User: The target is a bacterial CENP-V/GFA domain-containing protein, and the binder is a 72-residue helical minibinder.

Target: MTYQGSCHCGAVTFTVDTDPPAEAMTCNCSHCARKGLTLTFVPAAQFTLESGQDHLRSYEFHKHRIDHQFCATCGTQPFAASTMPDGTEMRAVNLRCVPTVDIDALTITKVDGASF

Starting binder: QNRKSDEIVELAYLFVTLLVKRKRLSEKEVDRRMKEFVKEAYNEDMPEASERHREKILELMRKYMRKLMKRR

This is the structural model for those sequences.
Amino acid sequence: MTYQGSCHCGAVTFTVDTDPPAEAMTCNCSHCARKGLTLTFVPAAQFTLESGQDHLRSYEFHKHRIDHQFCATCGTQPFAASTMPDGTEMRAVNLRCVPTVDIDALTITKVDGASF
Amino acid sequence: QNRKSDEIVELAYLFVTLLVKRKRLSEKEVDRRMKEFVKEAYNEDMPEASERHREKILELMRKYMRKLMKRR
């Protein structure tokens, strides 16, 4: 009913209060591609940062509507945060930070963001 | 690659996921809200963007919506 993840060095840890996903999204846009992000999306209500708040740093660009959180020690991005137009807070979870998820078993939706 | 486009595309797939998977809206209602999203985002962020460019982002969102709906 839950799954856990972390950055590489272990300083940043989190829990997601839902079943581990069978599906994920990737994007070939320049930001996502450089980081190799494999994403699932959950409301903030299901996401708990367990440790490492003081290790997290933000990367935002353009209008700063998505807060890409990375570990200052190891550089890994375990998640990102954004508020949708209706006020719903969402988290983009990097499944490469969730060791119990078999990445090769996921059904991947590949988004062609680079064509824009 | 354009940082404006990168952010808009990331927001677009977060928004489509919210509408389809979390709010579980009908295809008609999701499509209506996606059109509104594209209009507002491009009018504020890239008002110079052509109608063809705006149609491409909407087409991307529709493809993603259909994949998510198929699995819903």
């Amino acid at each position: 009913m839950t799954y856990q993840g972390s950055c590489h060095c272990g300083a940043v840890t989190f829990t997601v209060d839902t079943d581990p996903p069978a599906e994920a999204m990737t994007c070939n846009c320049s930001h996502c591609a450089r980081k190799g992000l494999t994403l699932t999306f959950v409301p903030a209500a299901q996401f708990t940062l367990e440790s490492g708040q003081d290790h997290l740093r933000s990367y935002e660009f353009h209008k700063h509507r998505i807060d890409h959180q990375f570990c200052a020690t190891c550089g890994t991005q375990p998640f990102a945060a954004s508020t949708m137009p209706d006020g719903t807070e969402m988290r983009a979870v990097n499944l490469r930070c969730v060791p119990t998820v078999d990445i090769d078993a996921l059904t991947i939706t590949k988004v062609d963001g680079a064509s824009f | 690659q354009n940082r404006k486009s990168d952010e808009i595309v990331e927001l677009a797939y977060l928004f489509v996921t919210l509408l389809v998977k979390r709010k579980r809206l009908s295809e008609k209602e999701v499509d209506r809200r996606m059109k509104e999203f594209v209009k507002e985002a491009y009018n504020e962020d890239m008002p110079e963007a052509s109608e063809r460019h705006r149609e491409k982002i909407l087409e991307l969102m529709r493809k993603y919506m259909r994949k998510l709906m198929k699995r819903r």

What does the site look like?

Expert: The target's strands offer hydrophobic side chains, including Met25, Phe41, Met84, Met90 and Val111. Around them lie a short helix carrying Ser30 and His31, a basic loop from Phe61 to Ile66, and a tail ending in Phe116. The binder's first helix makes most of the contacts. All structures and binding effects here are computed predictions rather than measurements. Each candidate is compared with the reference, the best design so far.

User: Binder Gln1 only grazes target Ser30. Is p.Gln1Trp predicted to be beneficial, detrimental or neutral?

Expert: Detrimental, so the start remains the reference. The tryptophan rests against Ser30 and hydrogen-bonds to it, so the contacts do not explain the loss.

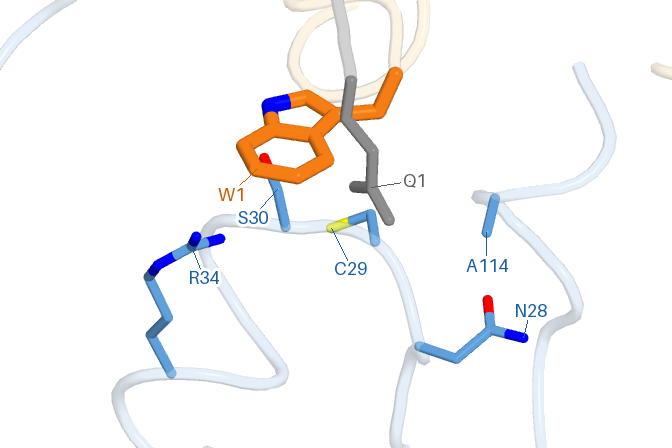
The p.Gln1Trp site near target Cys29, Ser30 and Arg34, with the old side chain gray, the new one orange and target residues blue. These views use one predicted model apiece and draw its polar contacts as dashes; some don't hold up in repeat predictions, and the text doesn't count them.

User: Arg71, in binder helix 3, forms a salt bridge with target Glu23. Would p.Arg71Leu change binding?

Expert: Essentially no change is predicted, and arginine stays. Leucine still touches Glu23 but has no charge, suggesting that the salt bridge adds little.

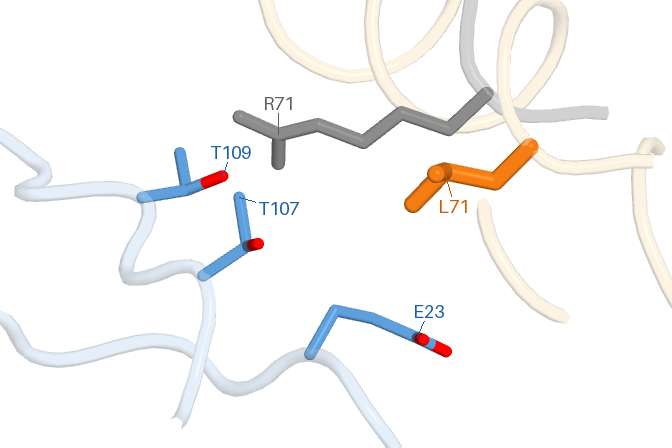
The p.Arg71Leu site with target Glu23, Thr107 and Thr109.

User: Tyr64, also in helix 3, leans on target Thr109. Does p.Tyr64Ser retain, exceed or fall short of the reference's binding?

Expert: It is predicted to retain it, and is not adopted. Serine makes no steady target contact, while binder Lys21, Arg22 and Lys23 shift their contacts. The tyrosine ring appears dispensable.

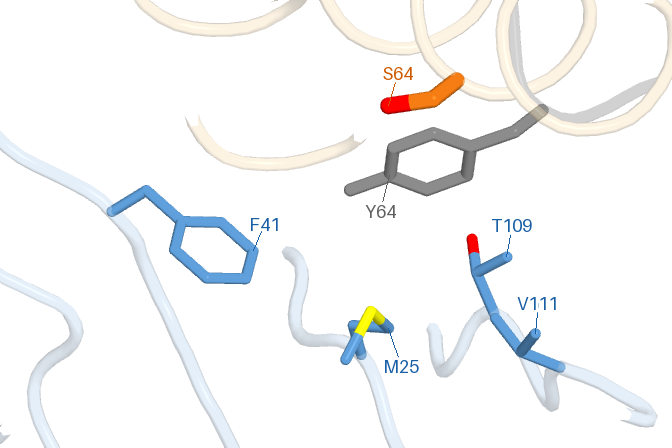
The p.Tyr64Ser site with target Met25, Thr109 and Val111.

User: Lys67, further along that helix, brushes target Thr109. Which label fits p.Lys67Arg?

Expert: Neutral in the predictions, so lysine stays. Arginine only skims target Ile108, Thr109 and Lys110, and binder Arg71 reaches target Thr107. This swap preserves charge at the rim, where it probably matters little.

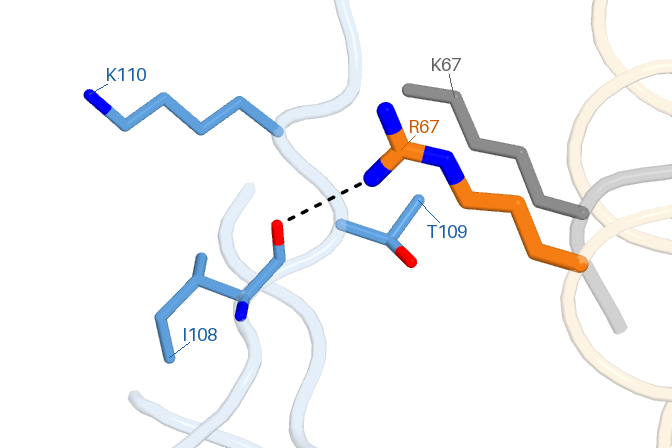
The p.Lys67Arg site with target Ile108, Thr109 and Lys110.

User: Glu7, in binder helix 1, nestles into the target's basic loop, hydrogen-bonding to the backbone of Lys63, His64 and Arg65 and pairing with Arg65's charge. Would p.Glu7Phe bind any differently?

Expert: Yes, predicted binding is far weaker, and glutamate stays. The candidate cannot be placed reliably on the target, so its contacts are unknown. A bulky nonpolar ring presumably cannot satisfy the backbone groups that hold the carboxylate.

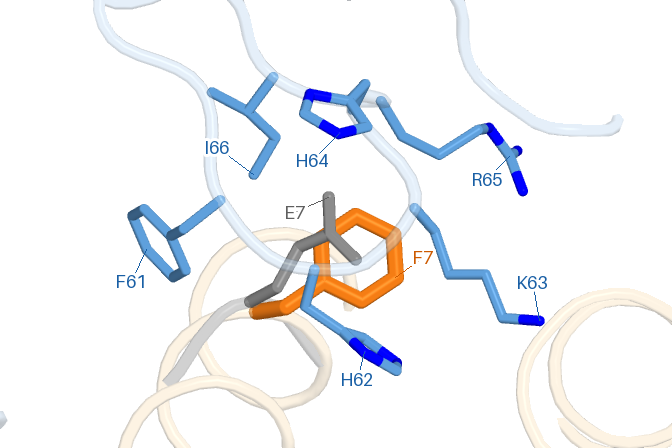
The p.Glu7Phe site with target residues Phe61 to Ile66.

User: Arg22, in helix 1, lies against target Pro43. Does p.Arg22Ile match, exceed or fall short of the reference?

Expert: It exceeds it in predicted binding and becomes the reference. Isoleucine also touches Pro43, and a compact hydrophobic side chain probably suits that nonpolar ring better than a flexible, charged one.

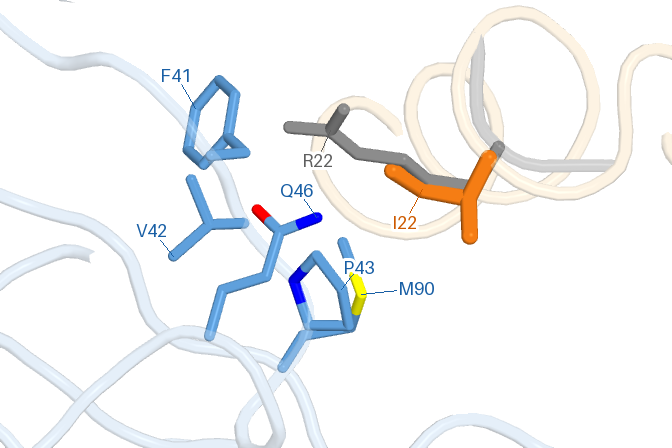
The p.Arg22Ile site with target Val42, Pro43 and Met90.

User: Leu18, a turn away, sits among target Met84, Thr88 and Met90. Is p.Leu18Trp beneficial, detrimental or neutral?

Expert: Neutral as modelled, so leucine stays. Tryptophan additionally reaches target Pro85 and Asp86, but binder Leu14 and Phe15 lose touch with Met84. The gains and losses may cancel.

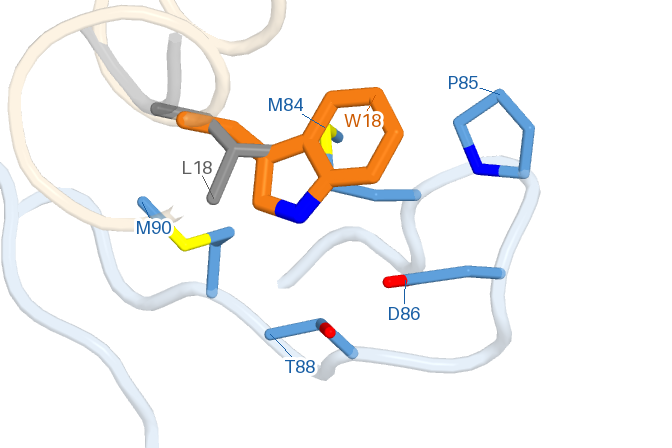
The p.Leu18Trp site with target Met84, Pro85, Asp86 and Met90.

User: Lys4, early in helix 1, touches target His62. Would p.Lys4Arg alter binding?

Expert: No real difference is expected, and the reference stands. Arginine offers the same charge and the same His62 contact, which likely makes the two interchangeable.

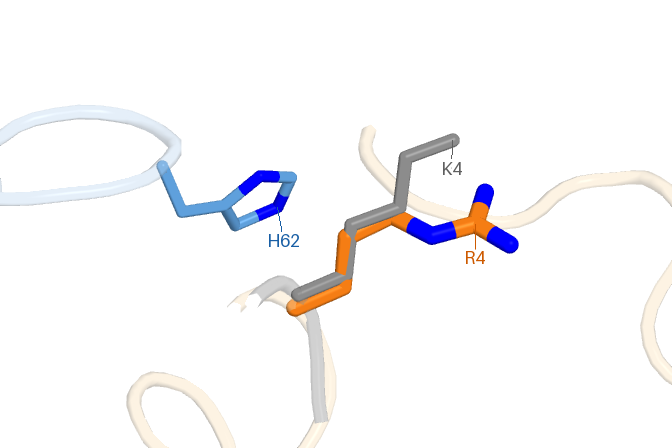
The p.Lys4Arg site with target His62.

User: Binder Ile22 now rests on target Pro43. How does p.Ile22Val compare with the reference?

Expert: It retains the predicted binding, and isoleucine stays. Valine still reaches Pro43, so a smaller branched hydrophobic residue seems sufficient.

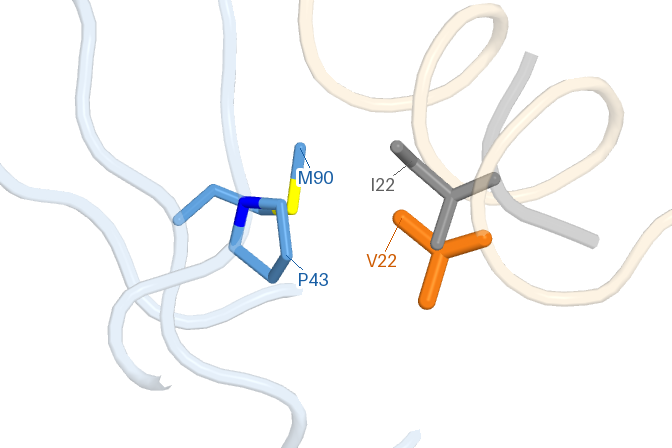
The p.Ile22Val site with target Pro43 and Met90.

User: Binder Glu7 holds the backbone of target Lys63, His64 and Arg65. Which label fits p.Glu7Asp?

Expert: Detrimental, by prediction, so glutamate stays. Aspartate keeps the hydrogen bond to Lys63 but loses the others and the Arg65 salt bridge. Its charge is the same, but being one carbon shorter, it probably cannot reach far enough into the loop.

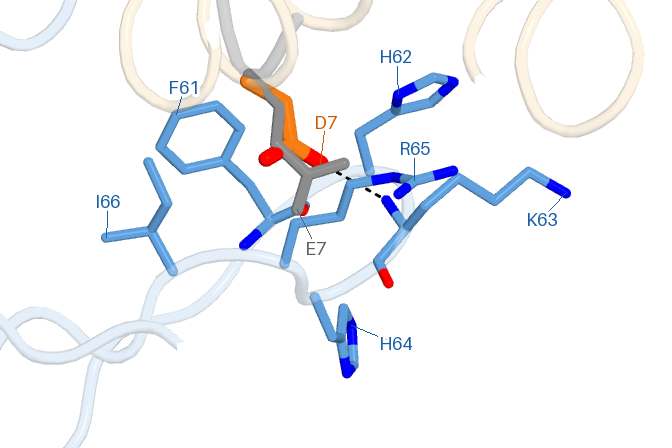
The p.Glu7Asp site with target residues Phe61 to Ile66.

User: Binder Arg71 still pairs with target Glu23. Would p.Arg71Asn bind differently?

Expert: No, computed binding is about the same, and arginine stays. Asparagine hydrogen-bonds to Glu23 instead. Together with the leucine result, this suggests that the position needs no positive charge.

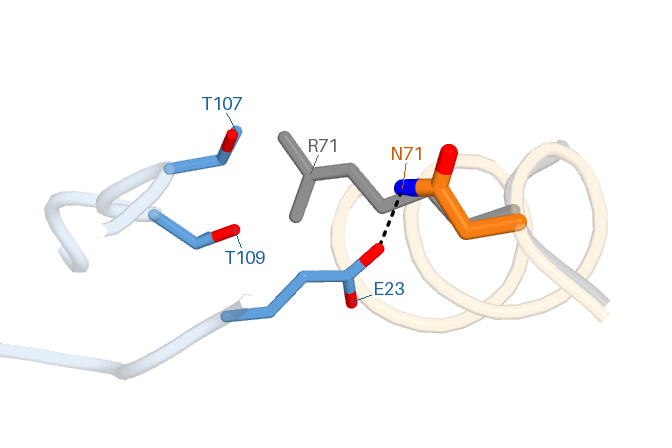
The p.Arg71Asn site with target Glu23, Thr107 and Thr109.

User: Binder Lys4 lies against target His62. Does p.Lys4Tyr retain, exceed or fall short of the reference's binding?

Expert: It is expected to retain it, and lysine stays. Tyrosine also touches His62, while binder Asp45 lets go of that histidine and target Arg65 switches its salt bridge from binder Glu7 to Glu44. Position 4 looks tolerant.

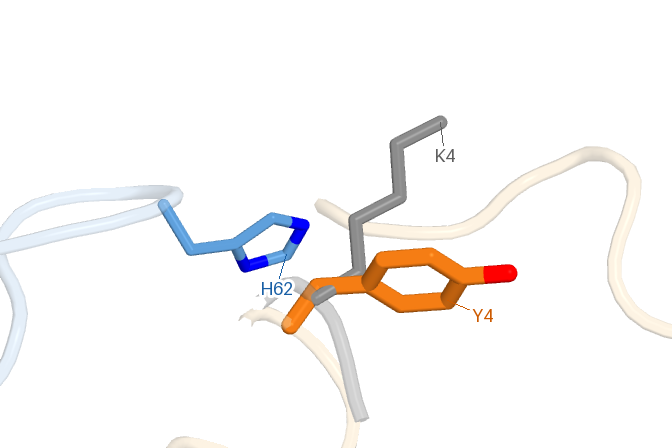
The p.Lys4Tyr site with target His62.

User: Asp45, in binder helix 2, hydrogen-bonds to target His62, touches Lys63 and forms a salt bridge with Arg65. Is p.Asp45Ser beneficial, detrimental or neutral?

Expert: The prediction is neutral, so aspartate stays. Serine hardly reaches His62 and Lys63. Binder Glu44 again replaces Glu7 in pairing with target Arg65, which may cushion the loss.

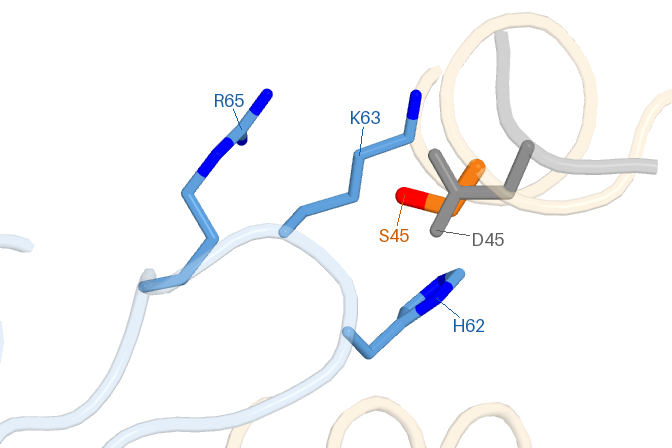
The p.Asp45Ser site with target His62, Lys63 and Arg65.

User: Binder Glu7 spans the target loop from Phe61 to Ile66. Would p.Glu7Ser change binding?

Expert: Yes, it is predicted to weaken it, and glutamate stays. Serine touches only target Phe61 and His62, without the backbone hydrogen bonds or salt bridge. A short polar group apparently cannot replace the longer carboxylate.

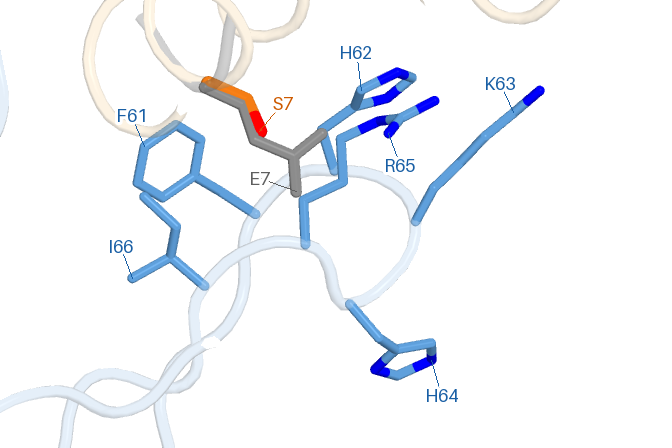
The p.Glu7Ser site with target residues Phe61 to Ile66.

User: Ala41, in binder helix 2, has no lasting contact with the target. Does p.Ala41Ile match, exceed or fall short of the reference?

Expert: It exceeds it in modelled binding, and joins Ile22 in the new reference. Isoleucine reaches target Arg65, which now pairs with binder Glu44 rather than Glu7 and also lies against binder Asp45. The larger side chain may fill a gap beside the arginine's nonpolar stem.

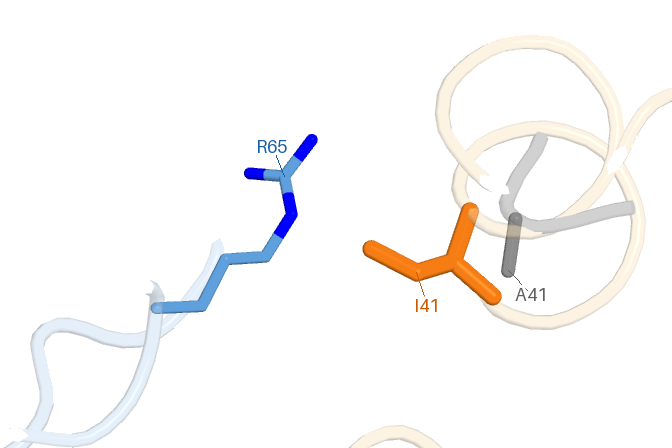
The p.Ala41Ile site with target Arg65.

User: Lys23, late in helix 1, forms a salt bridge with target Asp86. Which label fits p.Lys23Asn?

Expert: Neutral as computed, so lysine stays. Asparagine only grazes Asp86. Water competes for surface charges, which may be why losing this pair costs so little.

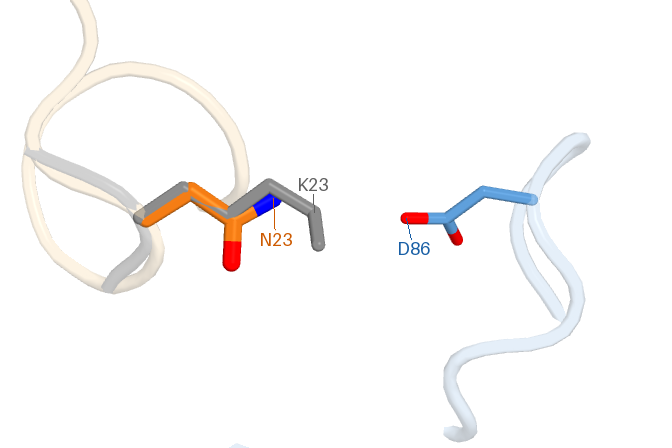
The p.Lys23Asn site with target Asp86.

User: Binder Leu18 contacts target Met84, Thr88 and Met90. Would p.Leu18Pro bind any differently?

Expert: Yes, more weakly in the predictions, and leucine stays. Proline keeps Thr88 and Met90 but loses Met84. It also lacks the backbone hydrogen needed for helical bonding, so it may distort the main binding helix.

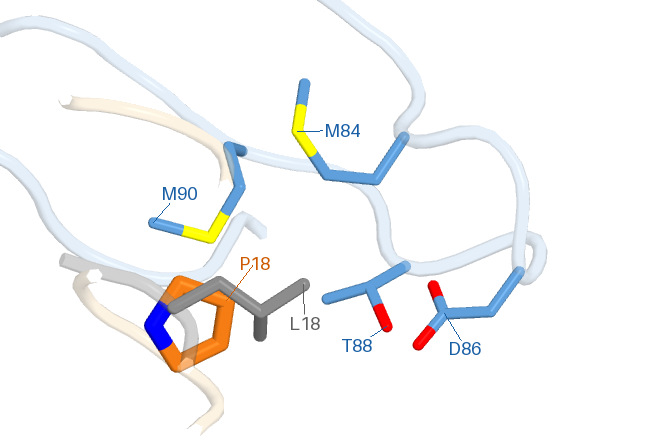
The p.Leu18Pro site with target Met84, Thr88 and Met90.

User: Asp6, in helix 1, hydrogen-bonds to target Ser30 and touches Cys29 and Phe61. How does p.Asp6Trp compare with the reference?

Expert: Its predicted binding falls short, so aspartate stays. Tryptophan trades the Ser30 hydrogen bond for one to the backbone of target Gly113. Binder Val9 and Leu60 lose contact with target Gly113 and Val111, respectively, suggesting that the ring disturbs packing along the target's tail.

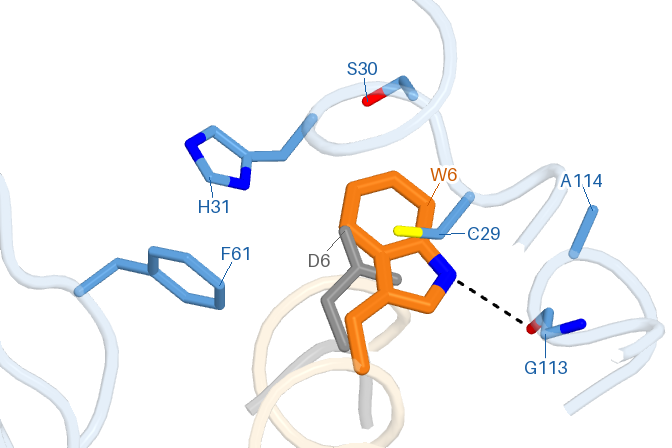
The p.Asp6Trp site with target Cys29, Ser30, Phe61 and Gly113.

User: Binder Tyr64 still rests on target Thr109. Is p.Tyr64Ile beneficial, detrimental or neutral?

Expert: It is predicted to be beneficial, and is carried forward. Isoleucine contacts target Val111 instead, while binder Tyr13, Lys21 and Ile22 gain contacts with target Leu39, Glu23 and Val42, respectively. Since serine is neutral here, the gain probably comes from a better hydrophobic fit rather than simply from removing the ring.

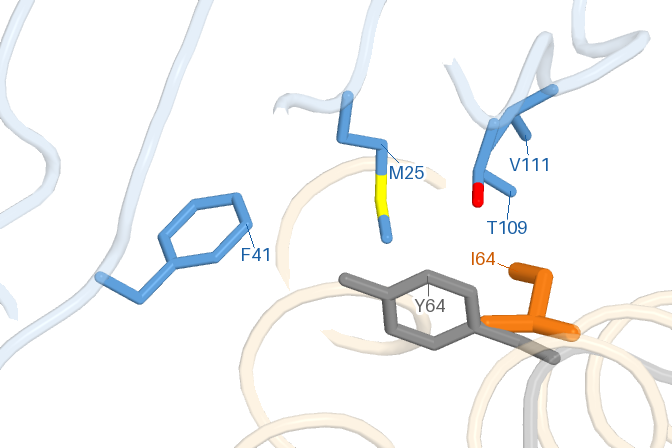
The p.Tyr64Ile site with target Met25, Thr109 and Val111.

User: Which design is best overall?

Expert: The one combining the mutations p.Arg22Ile, p.Ala41Ile and p.Tyr64Ile. It is predicted to bind far better than the start, and its interface is modelled with confidence.

Final binder: QNRKSDEIVELAYLFVTLLVKIKRLSEKEVDRRMKEFVKEIYNEDMPEASERHREKILELMRKIMRKLMKRR

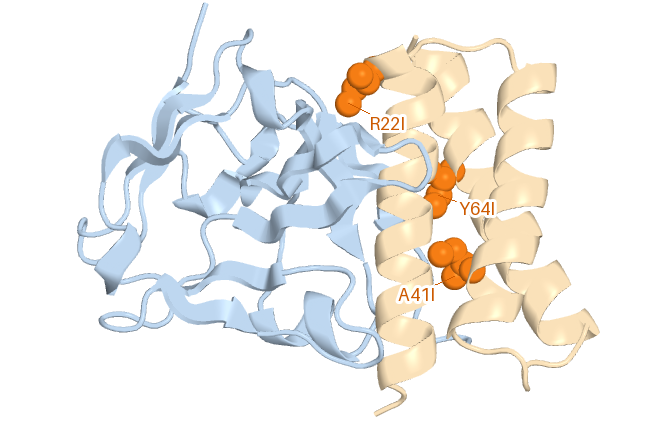
The final complex, with the target pale blue, the binder pale orange and the side chains that differ from the start as orange spheres.

User: What does this target want from a binder?

Expert: The predictions favor glutamate at binder position 7, reaching the backbone of target Lys63, His64 and Arg65. Those hydrogen bonds seem to matter more than its salt bridge, which binder Glu44 can take over. They also favor aspartate over tryptophan at 6, beside target Ser30, and a helix-compatible hydrophobic residue at 18, against target Met84 and Met90.

Branched hydrophobic side chains are favored at three binder positions: isoleucine or valine at 22 against target Pro43, isoleucine at 41 against target Arg65, and isoleucine at 64 against target Val111. In the modelled interface, binder Glu10 also bonds to target His31 and His68, binder Tyr13 and Leu14 cover target Phe41, and helix 3 cradles target Phe116, though no mutation tests these contacts directly.

Binder positions 4, 23, 45, 67 and 71 tolerate the substitutions tried without gaining from them. The predictions argue against shorter or aromatic residues at 7, proline at 18, and tryptophan at 1 or 6, even where it makes new contacts.